# Substitutions in an antibody Fv against biotin carboxyl carrier protein

The target was the biotin carboxyl carrier protein subunit of a bacterial acetyl-CoA carboxylase.

Target sequence: MLSPMPGKIITVLVKSGDVVKKGDTLLIMEAMKMEHAIKASKDGKVIKVFFEEGEQIEGGIELVEMEN

Starting Fv, with heavy chain (HC) and light chain (LC) each numbered sequentially: VH: QVQLQQSGAELVKPGASVKLSCKASGYTFTDYYMNWVRQRPEQGLEWIGWIDPEDGETQYNEKFKGKATLTTDTSSSTAYMQLSRLTSEDSAVYFCARSELHSALDYWGQGTLVTVSA VL: DIVMTQSPATLSVTPGDRVSLSCRASQSIDVYLHWYQQKSHESPRLLIKYAKKLQSGIPSRFSGSGSGSDFTLSINSVEPEDVGVYYCQNHLNEIGTFGAGTKLELK

The predicted pose of the binder on its target:
């Protein structure tokens, strides 16, 4: 799961080991005075979440690693 | 530690205006929105609006447009709400509360009681 | 406008009870739902943000669930200090709308 643009992590709603379905919101980020829900692109298990609430991130960076 | 200190109680007559203040400390004032919330006696919470202290942008609940005006003074880390043309329906406790962009209200002031009485 | 409906209006409990408070939105708000607690003569405090994220400093007996239009605040073992009014708030599209609240009281 890649960030769509540079921004700030507002909240993280999942942790390693969580099972998610396609469309579930994994985290919320802010960019350009807008909140963006980052959604699971597929069903699966969360392996790793790379960032915490409050961190500034670059566009195109991996936010969440999903099980293959 | 984040703190929002609100101005003291107001007793005013119908038709008057009042300007309430909310002084912030413990964080970078311009990094967060300031929200205002009304609670009338024995009633729930009503969101009034927010202001972004960085650029002065505001958003209001339609119910409060023309009633409430939000401003800030970044040099003193203070947010203000002016309430105009007061009636008895405006008697309430008014809270300020901080949020990241349009998010949850994570820290609240102690509230300011406004009593409008003839 | 999005209407937030909380139920029940009042909930009478005994310490140790497991309770659930309902909040329903008139249309989908995804996860943009927050829960607040207001004790008598106090300011509200944030309990849960984005439907399920427990705010720092809030006891772990509180939890939230739901997405879309149907949300639940749960207290797995009520304590006497949990008496108060609980509000949900929608924050979709920058407009903050509160429910009418659920009053939690002791029997």
């Amino acid at each position: 799961m890649l960030s769509p643009m540079p921004g700030k992590i507002i909240t993280v709603l999942v942790k390693s080991g969580d099972v998610v379905k396609k469309g579930d919101t994994l985290l919320i980020m802010e960019a350009m005075k807008m909140e963006h829900a980052i959604k699971a692109s597929k069903d699966g298990k969360v392996i790793k979440v790379f960032f915490e609430e409050g961190e500034q991130i670059e566009g195109g960076i991996e936010l969440v690693e999903m099980e293959n | 530690q984040v703190q929002l200190q609100q101005s003291g109680a107001e007793l005013v007559k119908p038709g008057a205006s009042v300007k309430l203040s909310c002084k912030a400390s413990g964080y970078t004032f311009t990094d967060y929105y300031m929200n205002w919330v009304r609670q009338r006696p024995e009633q729930g919470l009503e969101w009034i609006g927010w202001i972004d202290p960085e650029d002065g942008e505001t958003q209001y609940n339609e119910k409060f447009k023309g009633k409430a005006t939000l401003t800030t003074d970044t040099s003193s880390s203070t947010a203000y709400m002016q309430l105009s043309r007061l009636t008895s329906e405006d008697s309430a406790v008014y809270f300020c509360a901080r949020s990241e962009l349009h998010s949850a209200l994570d820290y609240w002031g102690q509230g300011t009681l406004v009593t409008v009485s003839a | 406008d999005i209407v937030m409906t909380q139920s029940p209006a009042t909930l009478s409990v005994t310490p140790g009870d497991r309770v659930s408070l309902s909040c329903r939105a008139s249309q989908s708000i995804d996860v943009y739902l927050h829960w607040y607690q207001q004790k008598s003569h106090e300011s509200p405090r944030l309990l849960i943000k984005y439907a399920k994220k427990l705010q720092s400093g809030i006891p772990s007996r509180f939890s939230g669930s739901g997405s879309g239009s149907d949300f639940t605040l749960s207290i797995n073992s009520v304590e006497p200090e949990d008496v108060g009014v609980y509000y949900c708030q929608n924050h979709l599209n920058e407009i903050g709308t509160f429910g009418a609240g659920t009053k939690l009281e002791l029997k």

All structures and outcomes here are computed predictions, with no affinity measurements behind them.

## LC Asp30Tyr

LC Asp30, in CDR-L1, formed a hydrogen bond to target Thr25 and a salt bridge with target Lys39. The tyrosine mutant ranked far worse than the starting design. It could not be placed reliably on the target, perhaps because a bulky neutral ring cannot replace a short carboxylate that serves two polar partners.

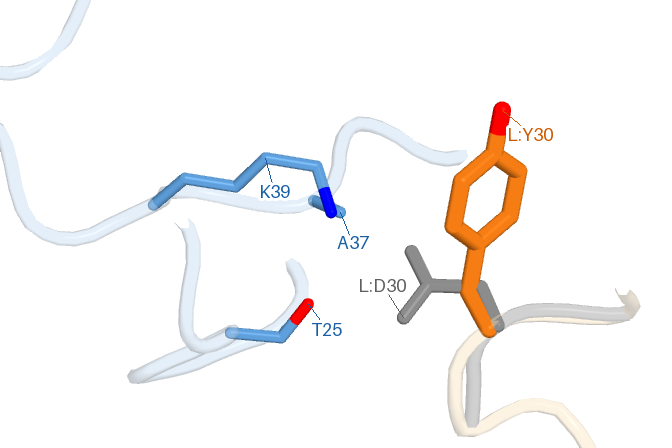
LC Asp30Tyr overlaid on the parent's pose near target Thr25, Ala37 and Lys39, with the old side chain gray, the new one orange and target residues blue. In every panel, a dashed line is a polar contact in that particular model; the text goes by what most predictions agree on, which may be fewer bonds.

## HC Leu101Val

HC Leu101, in CDR-H3, rested against target Glu30, Lys33 and Met34. Shortening it to valine was predicted to be neutral, and leucine stayed. Valine touched target Lys33 and Glu35 instead, which suggested that leucine's particular contacts were dispensable.

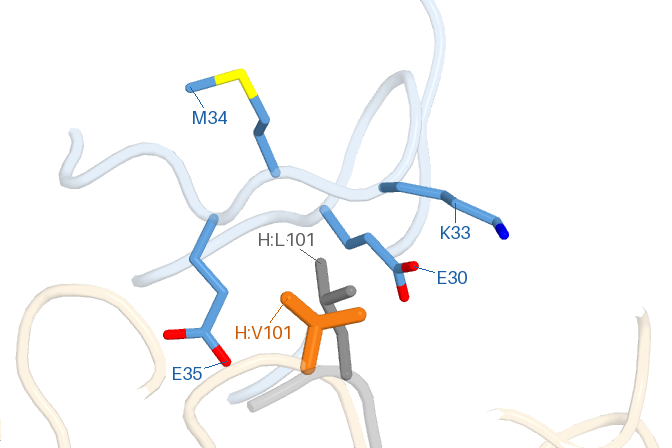
HC Leu101Val beside target Glu30, Lys33, Met34 and Glu35.

## LC Tyr32Phe

The ring of LC Tyr32, in CDR-L1, lay against target Ile28 and Glu35. The phenylalanine mutant ranked better and became the parent sequence. It kept both contacts, so these alone did not explain the gain. Tyrosine's hydroxyl had made no hydrogen bond to the target, and removing it may have avoided the cost of burying an unpaired polar group.

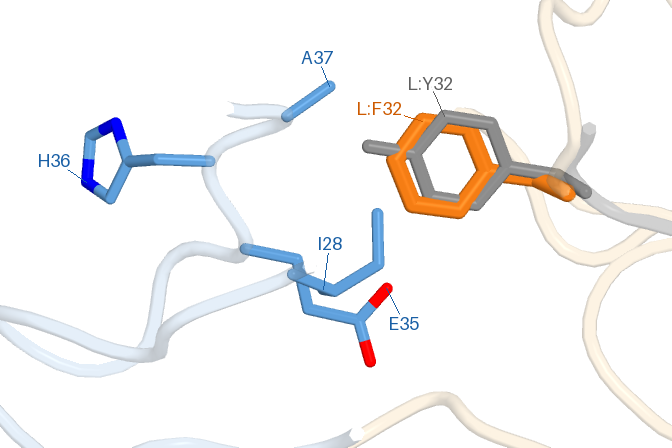
LC Tyr32Phe with target Ile28, Glu35, His36 and Ala37.

## LC Asp30Tyr on the Phe32 background

In the new parent sequence, LC Asp30 still engaged target Thr25 and Lys39. Tyrosine was again predicted to be strongly deleterious. No dependable binding mode emerged, and the same result on two backgrounds supported a need for aspartate's charge, its small size or both.

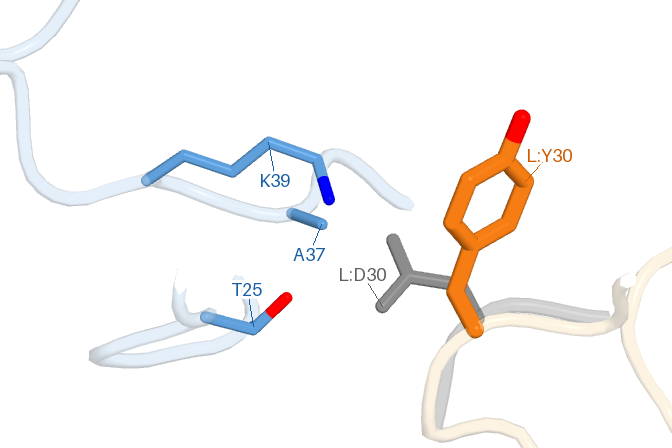
LC Asp30Tyr superimposed on the parent's pose, with target Thr25, Ala37 and Lys39.

## HC Asp55Asn + LC Val31Gln

HC Asp55, in CDR-H2, formed a salt bridge with target Lys33, while LC Val31, in CDR-L1, touched target Leu13 and Thr25. The double mutant was expected to be a weaker binder and was dropped.

Gln31 kept valine's contacts and added a hydrogen bond to Thr25, but Asn55 made no lasting contact. HC Glu57 also lost its salt bridge with Lys33, and HC Leu101 came away from target Met34 and Glu35. Weakening the acidic cluster around Lys33 was a plausible cause, although neither substitution was tested alone.

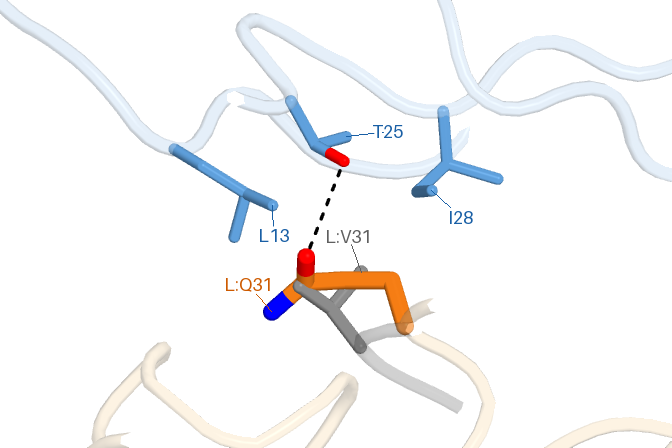
LC Val31Gln near target Leu13, Thr25 and Ile28.

## HC Ser103Ala + LC Val31Leu

HC Ser103, in CDR-H3, only grazed target Glu35, and LC Val31 sat against target Leu13 and Thr25. This mutant ranked lower than the parent sequence.

Ala103 remained just as peripheral, while Leu31 touched only Thr25. LC Asp30 lost its hydrogen bond to Thr25, LC Phe32 left target Ile28, and HC Leu101 left Glu35. Leucine may have displaced its neighbours in CDR-L1, but a contribution from alanine could not be excluded.

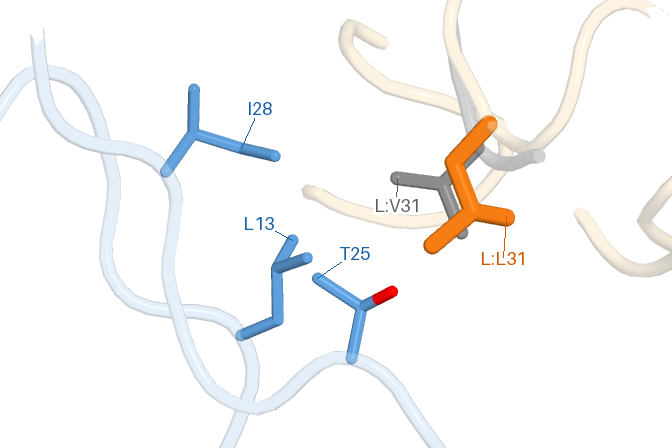
LC Val31Leu near target Leu13, Thr25 and Ile28.

## LC Val31Phe + LC Lys49Arg

LC Val31 contacted target Leu13 and Thr25, and the framework residue LC Lys49 paired with target Glu53. Together the substitutions were predicted to be very harmful, and both were discarded. The modelled complex was too uncertain to assign contacts. Since arginine preserves the positive charge, crowding by phenylalanine seemed the likelier cause, though the two effects were not separated.

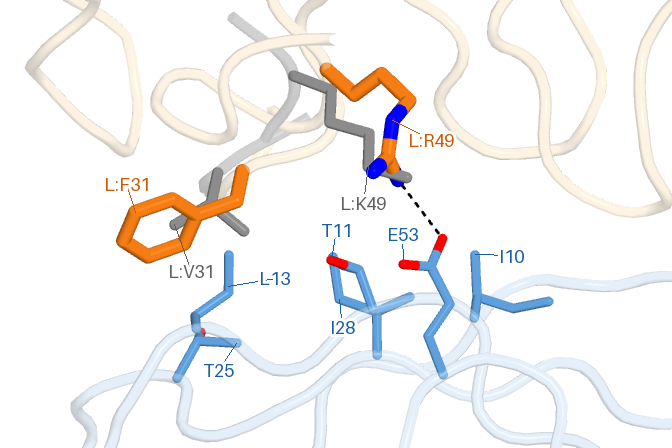
LC Val31Phe + LC Lys49Arg with target Ile10, Thr11, Leu13, Thr25, Ile28 and Glu53.

## LC Phe32Asn

LC Phe32 covered target Ile28 and Glu35. With asparagine in its place, the design ranked worse. The small amide only brushed Glu35, while HC Leu101 lost contact with that residue and LC Val31 with target Leu13. Asparagine probably offered too little nonpolar surface to cover Ile28.

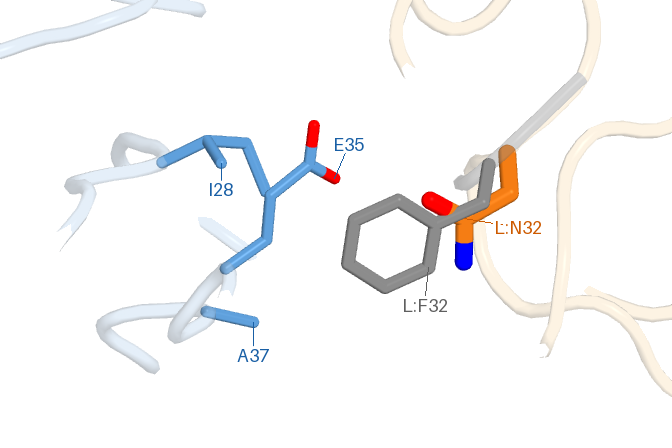
LC Phe32Asn facing target Ile28, Glu35 and Ala37.

## HC Leu101Ser

In this parent sequence, HC Leu101 touched target Glu30, Lys33, Met34 and Glu35. Serine was predicted to be harmless but no improvement, so it was not adopted. It contacted only Glu35, now with a hydrogen bond, and LC Val31 slipped off target Leu13. As both valine and serine were tolerated, position 101 appeared to depend little on hydrophobic bulk.

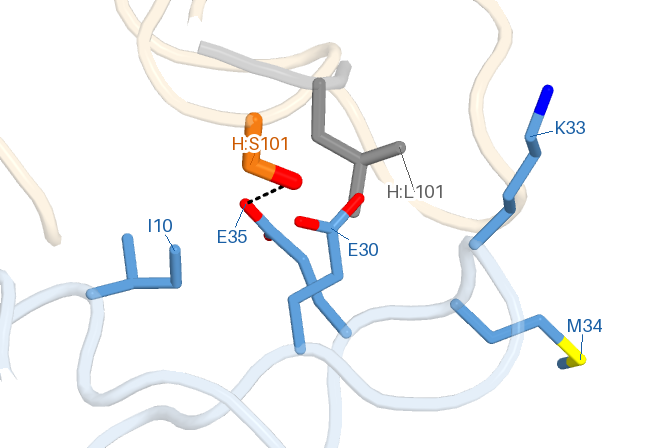
HC Leu101Ser among target Ile10, Glu30, Lys33, Met34 and Glu35.

## LC Phe32His

Histidine replaced the LC Phe32 ring that lay on target Ile28 and Glu35. A weaker binder was expected, and phenylalanine was retained. His32 formed a hydrogen bond to Glu35 but no longer touched Ile28. The polar contact apparently did not repay the lost packing.

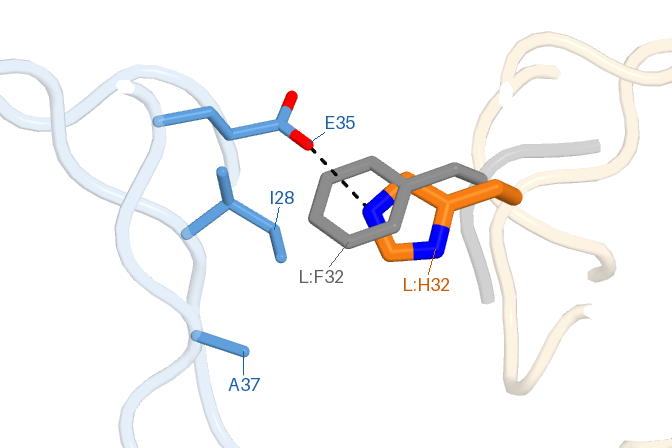
LC Phe32His facing target Ile28, Glu35 and Ala37.

## HC His102Tyr + LC His91Glu

HC His102, in CDR-H3, made only glancing contact with target Lys33 and Glu35, while LC His91, in CDR-L3, formed a hydrogen bond to Glu35. The pair was predicted to be beneficial and entered the parent sequence.

Tyr102 settled against target Met34 and Glu35 and hydrogen-bonded to the Glu35 backbone. HC Glu100 gained contact with target Ile10, while HC Leu101 left Glu35. Glu91, however, placed a negative charge near Glu35, which would normally be unfavorable. Tyrosine's new contacts may have outweighed that repulsion, but neither substitution could be credited individually.

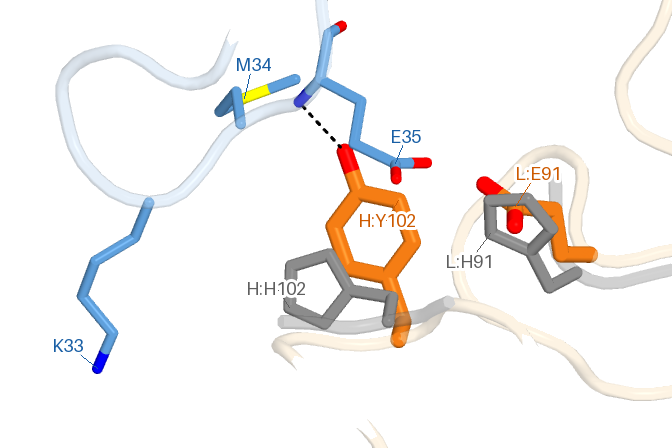
HC His102Tyr + LC His91Glu around target Lys33, Met34 and Glu35.

## HC Tyr102His + LC Phe32Arg

HC Tyr102 engaged target Met34 and Glu35, including the latter's backbone, and LC Phe32 touched target Ile28 and Glu35. The mutant ranked far lower than the parent sequence.

Arg32 formed a salt bridge with Glu35 but gave up Ile28. His102 kept only its packing against Glu35, a contact that LC Tyr50 lost. The new charge pair apparently could not make up for the loss of two well-placed rings, though each substitution's share remained unknown.

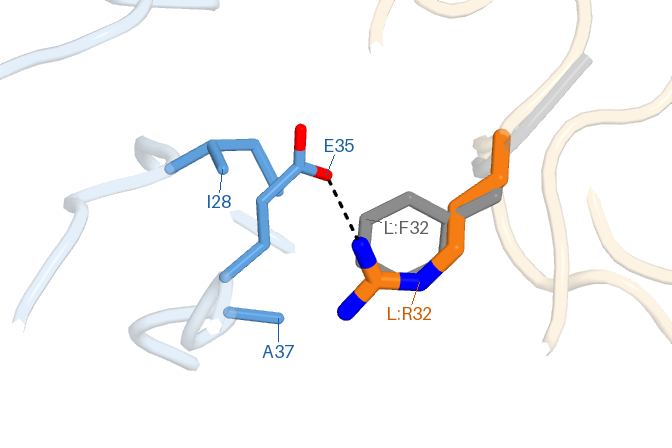
LC Phe32Arg facing target Ile28, Glu35 and Ala37.

## HC Asp52Trp + HC Glu100Tyr

HC Asp52, in CDR-H2, formed a salt bridge with target Lys33. HC Glu100, in CDR-H3, formed one with target Lys8 and also touched Ile10. Exchanging both acids for aromatic residues was predicted to be deleterious, so the acids stayed.

Trp52 leaned on Lys33, while Tyr100 contacted target Lys8, Ile10 and Glu30 and hydrogen-bonded to Glu30. The extra packing seemingly did not compensate for two lost salt bridges, although either substitution might have dominated.

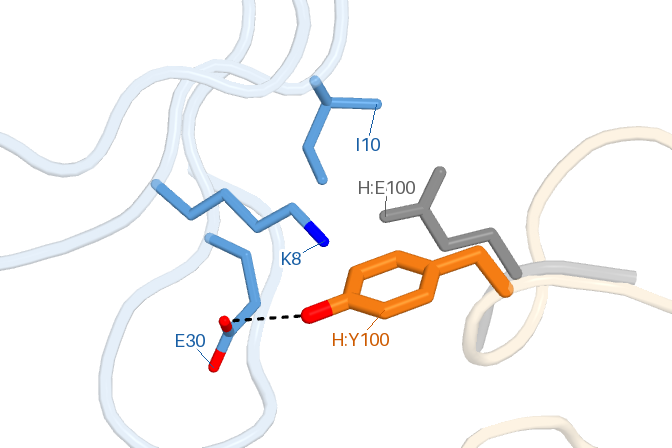
HC Glu100Tyr with target Lys8, Ile10 and Glu30.

## LC Phe32Leu

Leucine took the place of LC Phe32, the partner of target Ile28 and Glu35. This mutant was expected to be a much weaker binder. It yielded no trustworthy complex from which to read a cause. Given the other substitutions here, hydrophobicity alone seemed insufficient, and the site probably favored the flat face and reach of a six-membered ring.

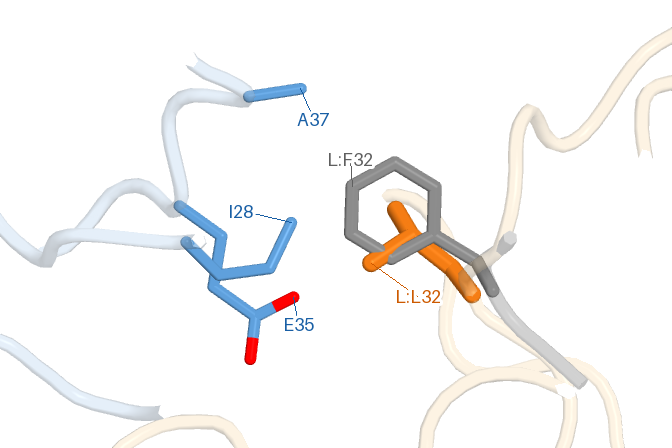
LC Phe32Leu with target Ile28, Glu35 and Ala37.

## HC Tyr102Trp

HC Tyr102 lay against target Met34 and Glu35 and hydrogen-bonded to the Glu35 backbone. Tryptophan ranked worse and was set aside. It retained only Met34, while HC Glu100 lost target Ile10 and LC Tyr50 lost its packing on Glu35. The larger ring probably fitted less well, and it lacked the hydroxyl that may have supplied the backbone bond.

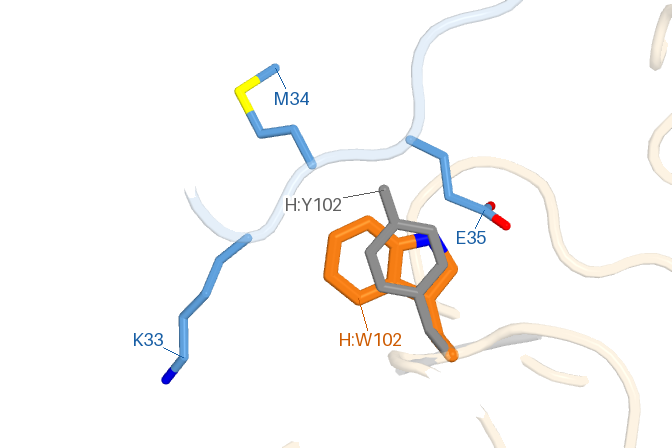
HC Tyr102Trp beside target Lys33, Met34 and Glu35.

## LC Gly96Leu

LC Gly96, in CDR-L3, had no persistent contact with the target. Leucine was predicted to be helpful and was carried forward. It made no lasting target contact either, so the interface did not explain the gain. It may have stiffened the loop or improved packing between HC and LC.

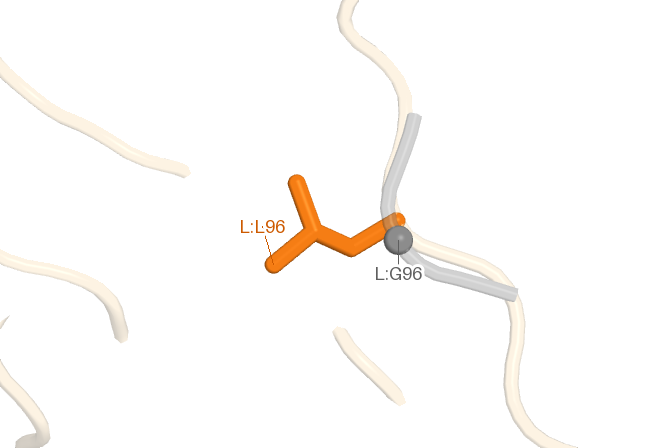
LC Gly96Leu, with no target residue near enough to be drawn.

## The resulting design

The best design carried HC His102Tyr + LC Tyr32Phe + LC His91Glu + LC Gly96Leu. It ranked far higher than the starting Fv, and its interface was modelled with confidence.

Final sequence: VH: QVQLQQSGAELVKPGASVKLSCKASGYTFTDYYMNWVRQRPEQGLEWIGWIDPEDGETQYNEKFKGKATLTTDTSSSTAYMQLSRLTSEDSAVYFCARSELYSALDYWGQGTLVTVSA VL: DIVMTQSPATLSVTPGDRVSLSCRASQSIDVFLHWYQQKSHESPRLLIKYAKKLQSGIPSRFSGSGSGSDFTLSINSVEPEDVGVYYCQNELNEILTFGAGTKLELK

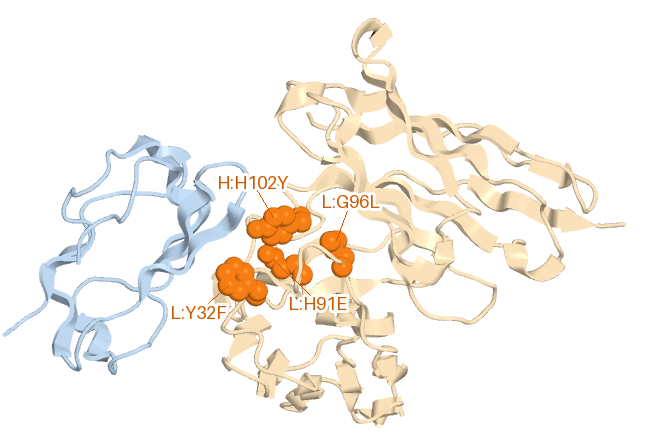
The whole final complex, with the target pale blue, the binder pale orange and side chains that differ from the start as orange spheres.

## What the predictions favor against this target

The predictions favored acidic partners for the target's lysines: HC Asp52, Asp55 and Glu57 around Lys33, HC Glu100 at Lys8, and LC Asp30 at Lys39. Every mutant that removed one of these acids ranked lower, although only Asp30 was changed alone.

Two aromatic positions had narrow preferences. LC position 32 did best with phenylalanine, which in the final model covered target Ile28, Glu35 and Ala37. Smaller, polar or aliphatic replacements did worse, even when they bonded to Glu35. HC position 102 favored tyrosine over tryptophan, combining packing on target Met34 with a backbone hydrogen bond at Glu35.

LC Tyr50 spanned target Ile10, Thr11, Leu13, Ile28 and Glu35, while LC Lys52 and Lys53 bonded to the backbone of target Leu13 and Val12. These three were never varied, so their importance was inferred from contacts alone. LC Lys49, paired with target Glu53, and the compact LC Val31 were best left in place, though both were changed only in double mutants.

HC position 101 tolerated smaller side chains, and LC position 96 favored leucine over glycine without a lasting target contact. LC Glu91 was never isolated, so its retention gave no grounds for placing acids near target Glu35. Overall, the predictions argued against trading salt bridges for bulk, enlarging LC position 31, or giving up aromatic packing for a polar contact.